The starting design is an 86-residue minibinder that lays its second and third helices, and the loop after them, against a CoA-binding domain-containing protein from Bacillota.

Target sequence: MKSKKMLDLQKWAVVGATQKKDKFGYKMFKSLLDNGNIVYPVTPKYDEIDGIKAYKSIKDIPDRIDVVGFIVNPEAGLKLIQDVIDLGIQNIWMQPGTRDPRIIDIAMDNDINIVFSCVMVELDNMDKGFL

Starting binder: NSKYDYDTDLVRRIRRLLDDSRDEVRRRGPKRIIEQGDEWFDYILELLSQVKSQDDVNLVLRQAEYLTDWAKEVLDGDFGEDYDEN

A model of the two together, with the target as the first chain:
């Protein structure tokens, strides 16, 4: 239920997005777009992904962000969680492989909602009604 | 039991795909990746145990492919590579 509620939130930053269509950073970005979310890709490497402007940091996004999606290694995630706090963002989504106790402790200490799951799996399950 | 409404040979193949991928993650991955992979493998294997139709099997196959592709990406060092300049 918490993951379903978070996926209903409109504005996402996907940190670790990429133009490489076979990588999880692209698949997460695309899945959220296809679900109808507003998605701001965040990467230091690209100026756009599928024609959508990419930003180098969540601090550069000229909009409110409801959820920050983590698809980066934990050392990058440690820097990212501080930006989440500084911007007053209340929700994070951590893809498999991104979880780290240090990030979790910081998020919990700041009353940030956390989901540990795969966006693609959760959206598939919602569409099919499976389980 | 031969009364299932779905391809039980495909179910066995999906399970083998998942088991082989989990074994590779456990063999090669750092502890953090093994733990997070084990959680995801357990989830998909539980879904597989609950299939009741060919549509269920096809859904679990797609999710198993996500997981096995993820495993290759993390073990090959490609996970998050475009964000981290290392």
């Amino acid at each position: 239920m918490k993951s379903k509620k978070m996926l209903d939130l409109q504005k996402w930053a996907v940190v670790g997005a990429t133009q490489k269509k076979d990588k999880f950073g692209y698949k997460m970005f695309k899945s959220l777009l296809d679900n109808g979310n507003i998605v701001y890709p965040v990467t230091p490497k690209y100026d756009e992904i599928d024609g959508i402007k990419a930003y180098k940091s969540i601090k550069d996004i000229p909009d409110r962000i409801d959820v920050v999606g983590f698809i980066v290694n934990p050392e990058a995630g440690l820097k990212l969680i501080q930006d989440v706090i500084d911007l007053g963002i209340q929700n994070i989504w951590m893809q498999p492989g991104t979880r780290d106790p240090r990030i979790i402790d910081i998020a919990m200490d700041n009353d940030i909602n956390i989901v540990f799951s795969c966006v693609m799996v959760e959206l598939d399950n919602m569409d099919k009604g499976f389980l | 039991n031969s009364k299932y409404d779905y391809d039980t040979d495909l179910v066995r193949r999906i399970r083998r795909l998942l088991d082989d991928s989990r074994d590779e993650v456990r063999r090669r991955g750092p502890k953090r990746i093994i733990e997070q992979g084990d959680e995801w493998f357990d989830y998909i294997l539980e879904l597989l145990s609950q299939v009741k139709s060919q549509d269920d099997v096809n859904l679990v196959l797609r999710q198993a492919e996500y997981l096995t592709d993820w495993a290759k990406e993390v073990l090959d060092g490609d996970f998050g590579e475009d964000y981290d300049e290392n």

The structures are modeled, and every verdict on binding is a prediction drawn from them, not a measurement.

At the center, binder W40 and W70 both rest on target F24 and P96, while binder Q36 hydrogen bonds to the target backbone from G97 to R99. Binder Y43 and Q63 meet target V121 and N125. Around them, binder E39, R62 and D69 form salt bridges with target R99, D124 and K27, respectively. The binder's acidic loop runs past target K20, K23 and K45 and sets its Y83 against a largely nonpolar patch. Each step alters the current lead, the best design so far.

D82L leaves predicted binding about the same. In the loop, the aspartate hydrogen bonds to target T18 and Y46 and pairs with K20 and K45, whereas leucine lies against target V72. Neighboring binder Y83 also loses some packing. The contacts do not explain why these losses cost so little, and the starting design stays the lead.

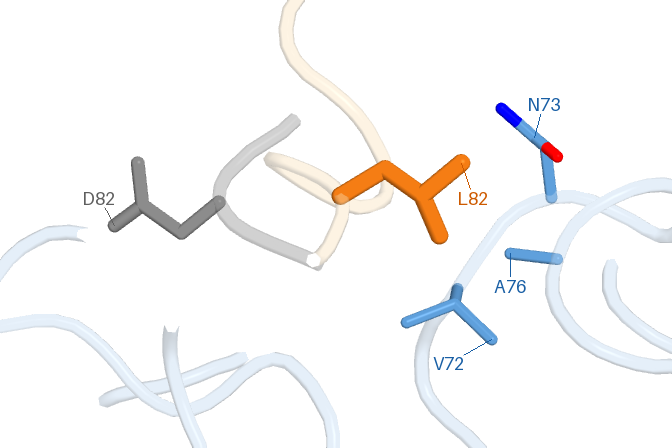
D82L near target V72, N73 and A76, with the old binder laid onto the new pose, the old side chain gray, the new one orange and target residues blue. Throughout, dashed lines are the polar contacts of just the one model drawn; the text follows the consensus of the predictions, so the two can differ.

L59I/Q63R is predicted to impair binding. On helix 3, L59 lies against target D124, K128 and F130, and Q63 hydrogen bonds to target N125. The variant cannot be placed reliably. A positive charge near target K128 may be unwelcome, but neither substitution is tested alone.

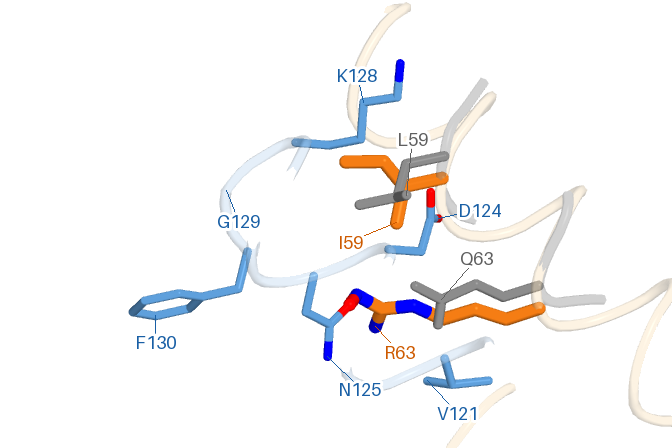
L59I/Q63R beside target V121, D124, N125, K128 and F130.

R13K makes no appreciable difference to the calculation. This helix 1 position keeps its charge and has no persistent contact with the target as either residue. The substitution is not kept.

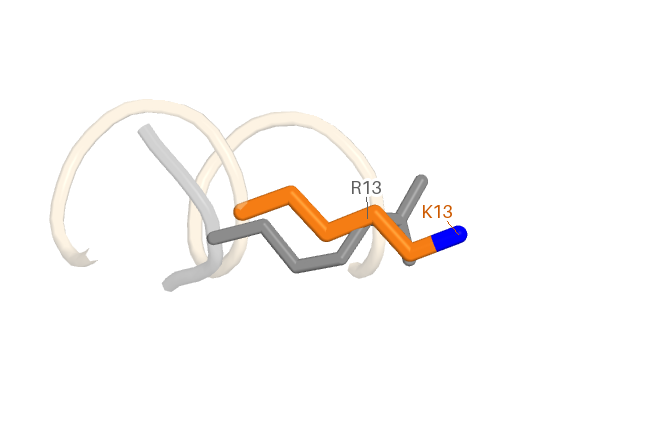
R13K, with no target residue close enough to be drawn.

D84N is favored by the calculation and becomes the current lead. The loop aspartate hydrogen bonds to target N73; asparagine bonds to that residue's backbone and also packs against it. Nearby, binder F79 reaches target V72 and the backbone of binder D82 bonds to target T43, though some other loop packing is lost. An amide can donate hydrogen bonds as well as accept them, which may suit this site better than a carboxylate.

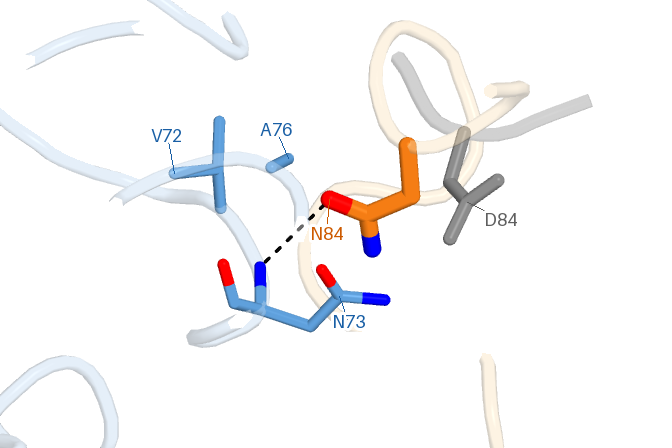
D84N beside target V72, N73 and A76.

E39Y/W40Q/N84W is expected to be a much weaker binder. It removes the salt bridge to target R99, the indole spanning target F24, P96, C118 and V121, and the amide bonded to target N73. No dependable pose emerges, and the damage cannot be divided among the three changes.

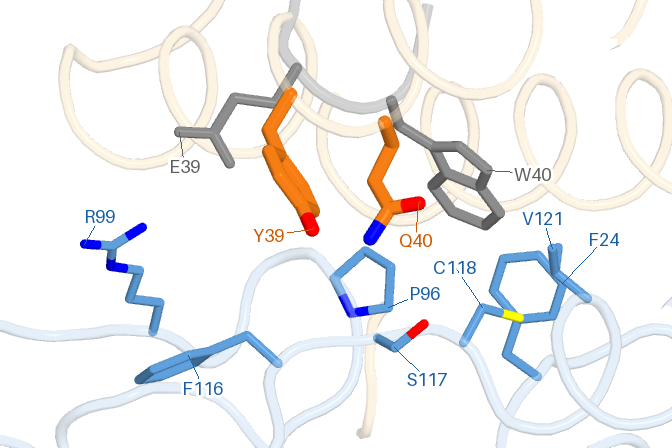
W40Q and E39Y among target F24, P96, R99, C118 and V121.

The calculation strongly disfavors R62H/W70I/E73L. In the lead, these helix 3 residues supply a salt bridge to target D124 and hydrogen bonds to the backbone of target P96 and F24. Isoleucine and leucine side chains cannot make such bonds, and histidine is mostly uncharged. That may explain the result, although the variant's placement is too uncertain to show new contacts.

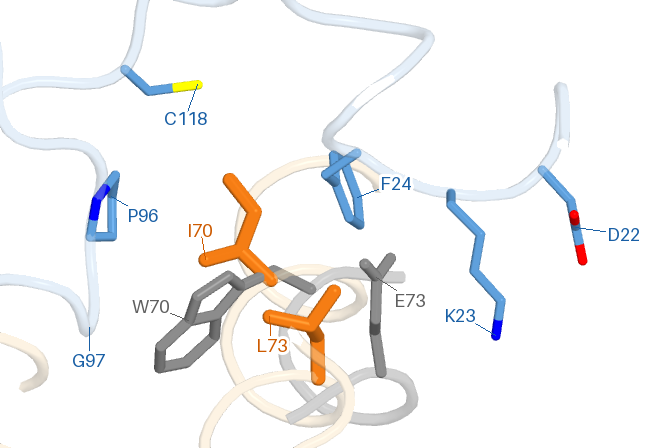
W70I and E73L near target K23, F24, P96 and G97.

E73Y is predicted to impair binding severely. The glutamate lies along target K23 and hydrogen bonds to the backbone of F24. Tyrosine bonds to the backbone of target D22 instead, and the binder loop loses its bond to target T43. A carboxylate probably fits this spot, between a backbone amide and a lysine, better than a bulky neutral ring.

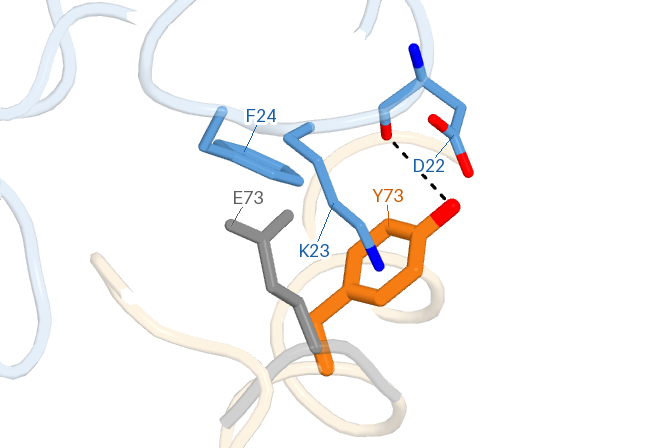
E73Y beside target D22, K23 and F24.

With W40L, the design is expected to be a weaker binder. From helix 2, tryptophan covers target F24, P96, C118 and V121, while leucine reaches only P96. Binder Y66 also loses a hydrogen bond to target D124. With the surrounding binder residues as they stand, the smaller side chain seems to leave this nonpolar surface underfilled.

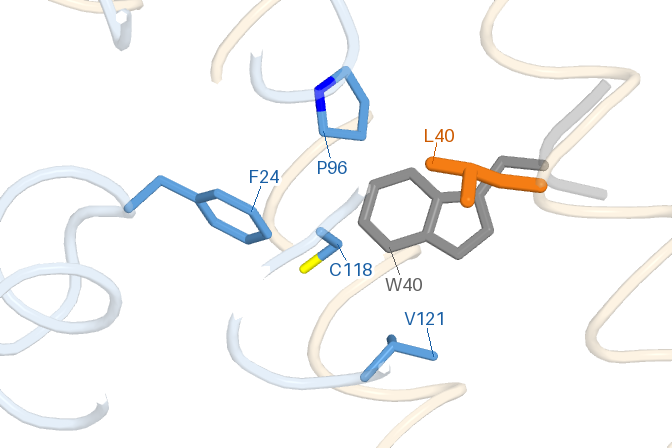
W40L with target F24, P96, C118 and V121.

N84F is disfavored by the calculation. The ring settles on target A76 and gives up asparagine's bond to the backbone of target N73, and the bond from binder D82 to target T43 goes too. Nonpolar contact apparently does not make up for that polar anchoring.

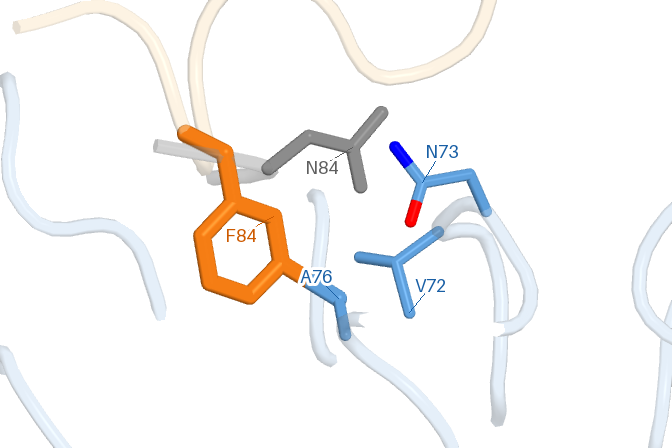
N84F beside target V72, N73 and A76.

D56M/E73W is predicted to impair binding greatly. In the lead, D56 on helix 3 touches target F130, and E73 holds the backbone of target F24. The model finds no trustworthy arrangement for the variant. The result echoes the earlier aromatic at position 73, though D56M may share the blame.

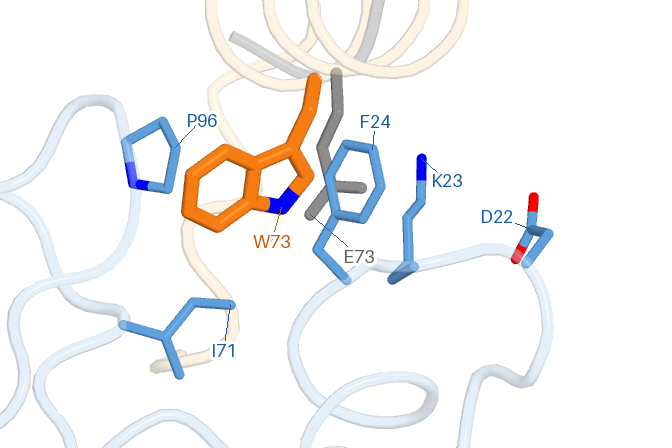
E73W among target D22, K23, F24, I71 and P96.

L47S/D78T is predicted to improve binding, and both substitutions join the current lead. On helix 2, leucine touches target F130 and L131, while serine keeps only F130. In the loop, threonine replaces a salt bridge to target K23 with a hydrogen bond. Binder W40 also trades contact with target F24 for S117. These contacts offer no clear reason for the gain, and neither substitution can be credited alone.

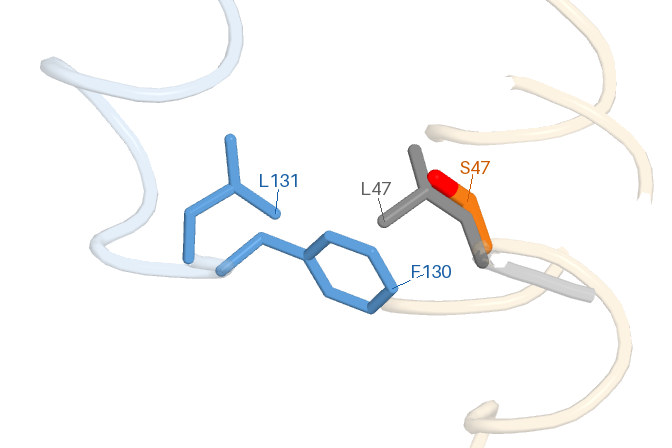
L47S beside target F130 and L131.

W70I is expected to give a weaker binder. Isoleucine still meets target F24 and P96, but loses tryptophan's contact with G97 and its hydrogen bond to the P96 backbone. The site appears to reward the indole's reach and its NH group as well as its hydrophobicity.

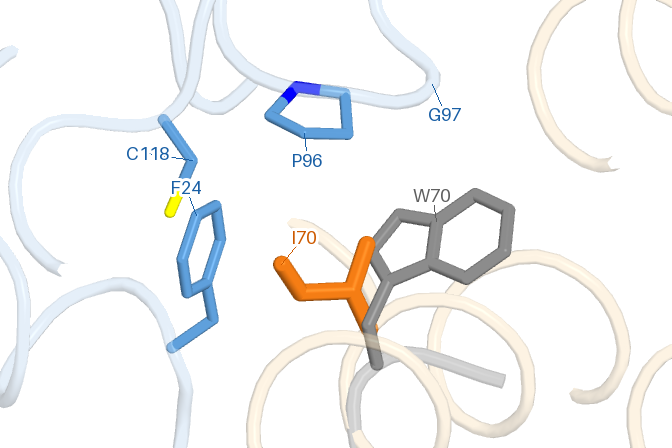
W70I with target F24, P96, G97 and C118.

R62K/Q63K/N84Y is heavily disfavored by the calculation. The original residues make a salt bridge to target D124 and hydrogen bonds to target N125 and N73. The variant has no reliable pose, so the cause is uncertain; added positive charge near target K128 and another ring at binder position 84 are both candidates.

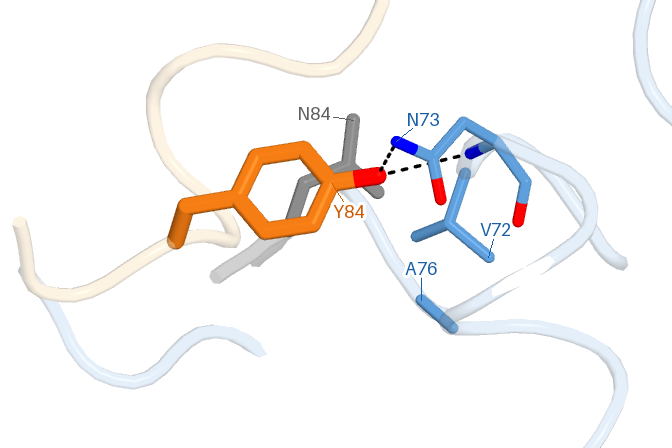
N84Y beside target V72, N73 and A76.

W40L/L67A/F79L is expected to be a stronger binder and takes over as the current lead. L40 keeps only target P96, position 67 on helix 3 has no lasting target contact before or after, and L79 holds target F24 and I71 while exchanging T98 for G97. Binder I44 now reaches target V121, binder Y43 moves its hydrogen bond from target N125 to E122, and binder T78 releases target K23. Since W40L alone was disfavored in an earlier lead, its effect may depend on its neighbors or be outweighed here. Perhaps the three smaller side chains let helix 2 settle differently.

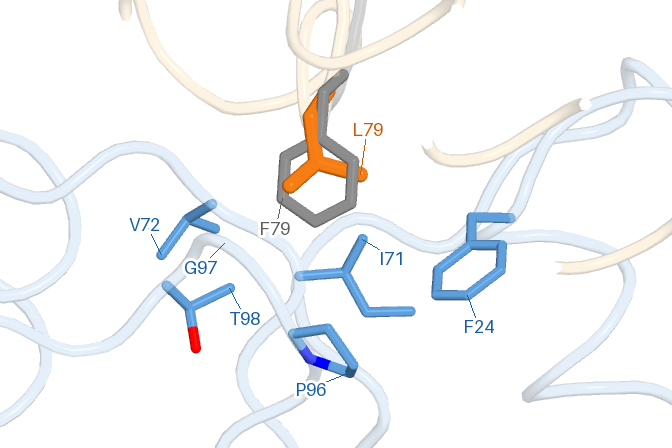
F79L among target F24, I71, G97 and T98.

Y66V/W70Y is predicted to impair binding sharply. On helix 3, valine keeps target M120 but swaps K27 for F24. Tyrosine at position 70 still covers target F24 and P96 without bonding to the P96 backbone, and binder E46 and Q50 let go of target L131. The same backbone bond disappeared with W70I, which suggests it matters, though Y66V may contribute.

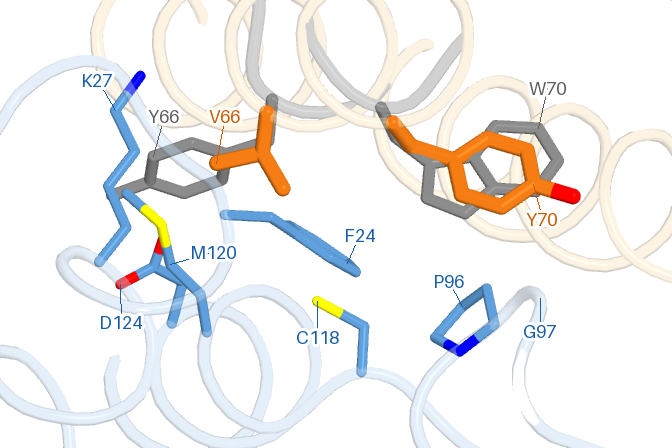
Y66V/W70Y near target F24, K27, P96 and M120.

The calculation favors L59T, which is carried into the current lead. Threonine touches target D124 and K128 just as leucine does, so the contacts do not account for the gain. A small polar side chain may simply be more comfortable beside two charged residues.

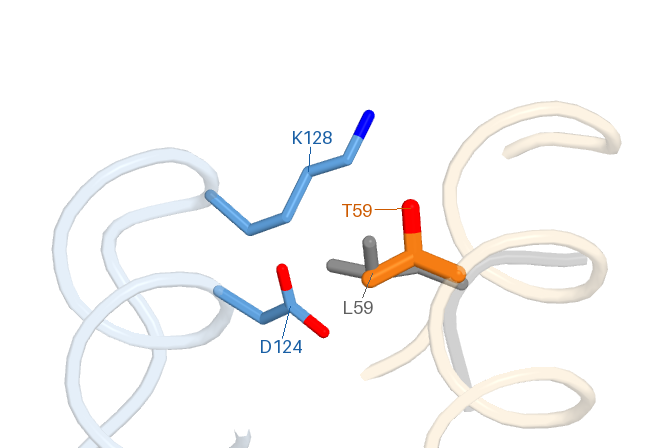
L59T beside target D124 and K128.

Q63Y is expected to make a far weaker binder. Glutamine lies against target V121 and D124 and hydrogen bonds to N125. Tyrosine keeps that packing, extends it to target N125 and F130, and bonds to the N125 backbone. However, binder I44 loses target V121 and binder T59 loses target D124, suggesting that the ring wedges its neighbors away.

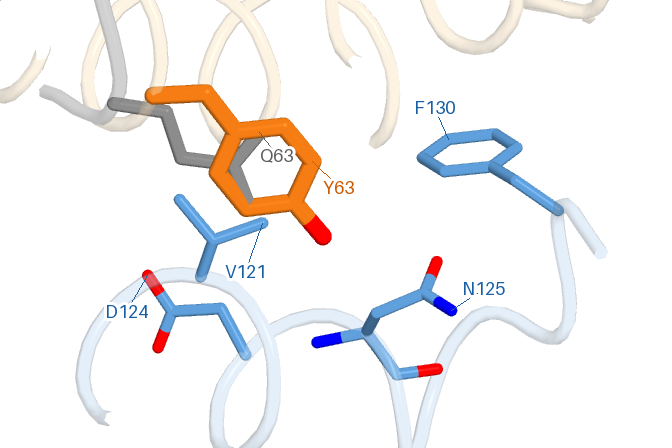
Q63Y among target V121, D124, N125 and F130.

R32H is neither favored nor disfavored by the calculation. The helix 2 arginine rests on target P74 and bonds to the backbone of G97 and R99, whereas histidine only grazes R99. The contacts leave the lack of a penalty unexplained, and the lead keeps arginine.

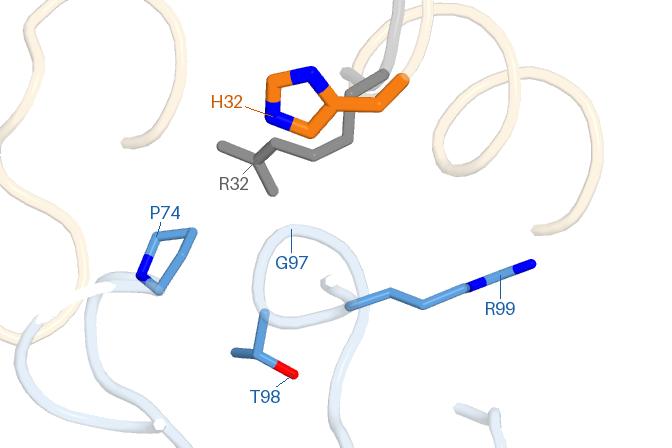
R32H near target P74, G97, T98 and R99.

R32N leaves predicted binding essentially unchanged. Asparagine gives up the same contacts and makes only a glancing one with target R99. Arginine's bonds may add little because binder Q36 already engages that stretch of backbone. The substitution is not adopted.

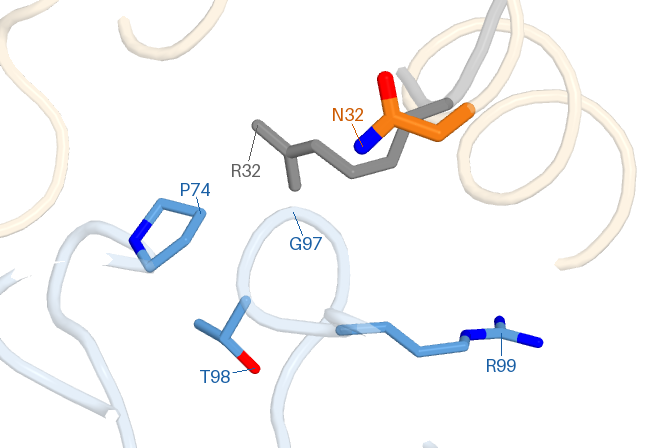
R32N near target P74, G97, T98 and R99.

The best design overall carries W40L/L47S/L59T/L67A/D78T/F79L/D84N. It is expected to be a much stronger binder than the start, and its interface is modeled with confidence.

Final binder: NSKYDYDTDLVRRIRRLLDDSRDEVRRRGPKRIIEQGDELFDYILESLSQVKSQDDVNTVLRQAEYATDWAKEVLDGTLGEDYNEN

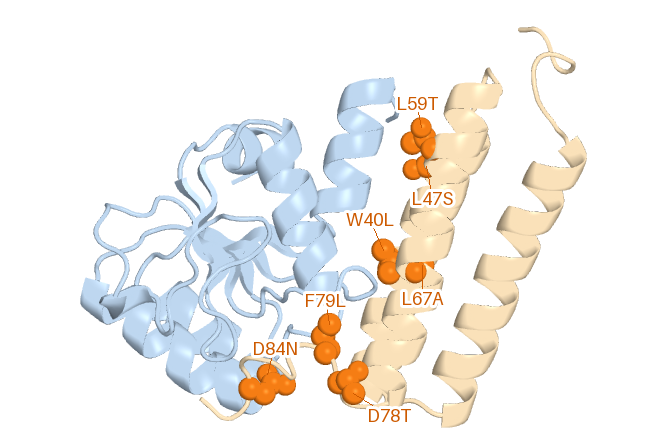
The whole final complex, with the target pale blue, the binder pale orange and side chains that differ from the start as orange spheres.

Against this target, the predictions favor a nonpolar center surrounded by well-fitted polar groups. Single substitutions give the clearest support to four binder positions: tryptophan at 70, covering target F24 and P96 and bonding to the P96 backbone; glutamate at 73 for the backbone of target F24; glutamine at 63 for target N125; and asparagine at 84 for target N73. Threonine is preferred to leucine at binder position 59. Binder Q36 and Y83 and the salt bridges to target R99, D124 and K27 are present in both the first and final designs, but are never tested individually.

The smaller binder residues at 40, 67 and 79, like S47 with T78, are supported only as groups, while positions 13, 32 and 82 tolerate the replacements tried. The predictions argue against aromatic rings at binder positions 63, 73 and 84, against replacing W70, and against shrinking W40 on its own.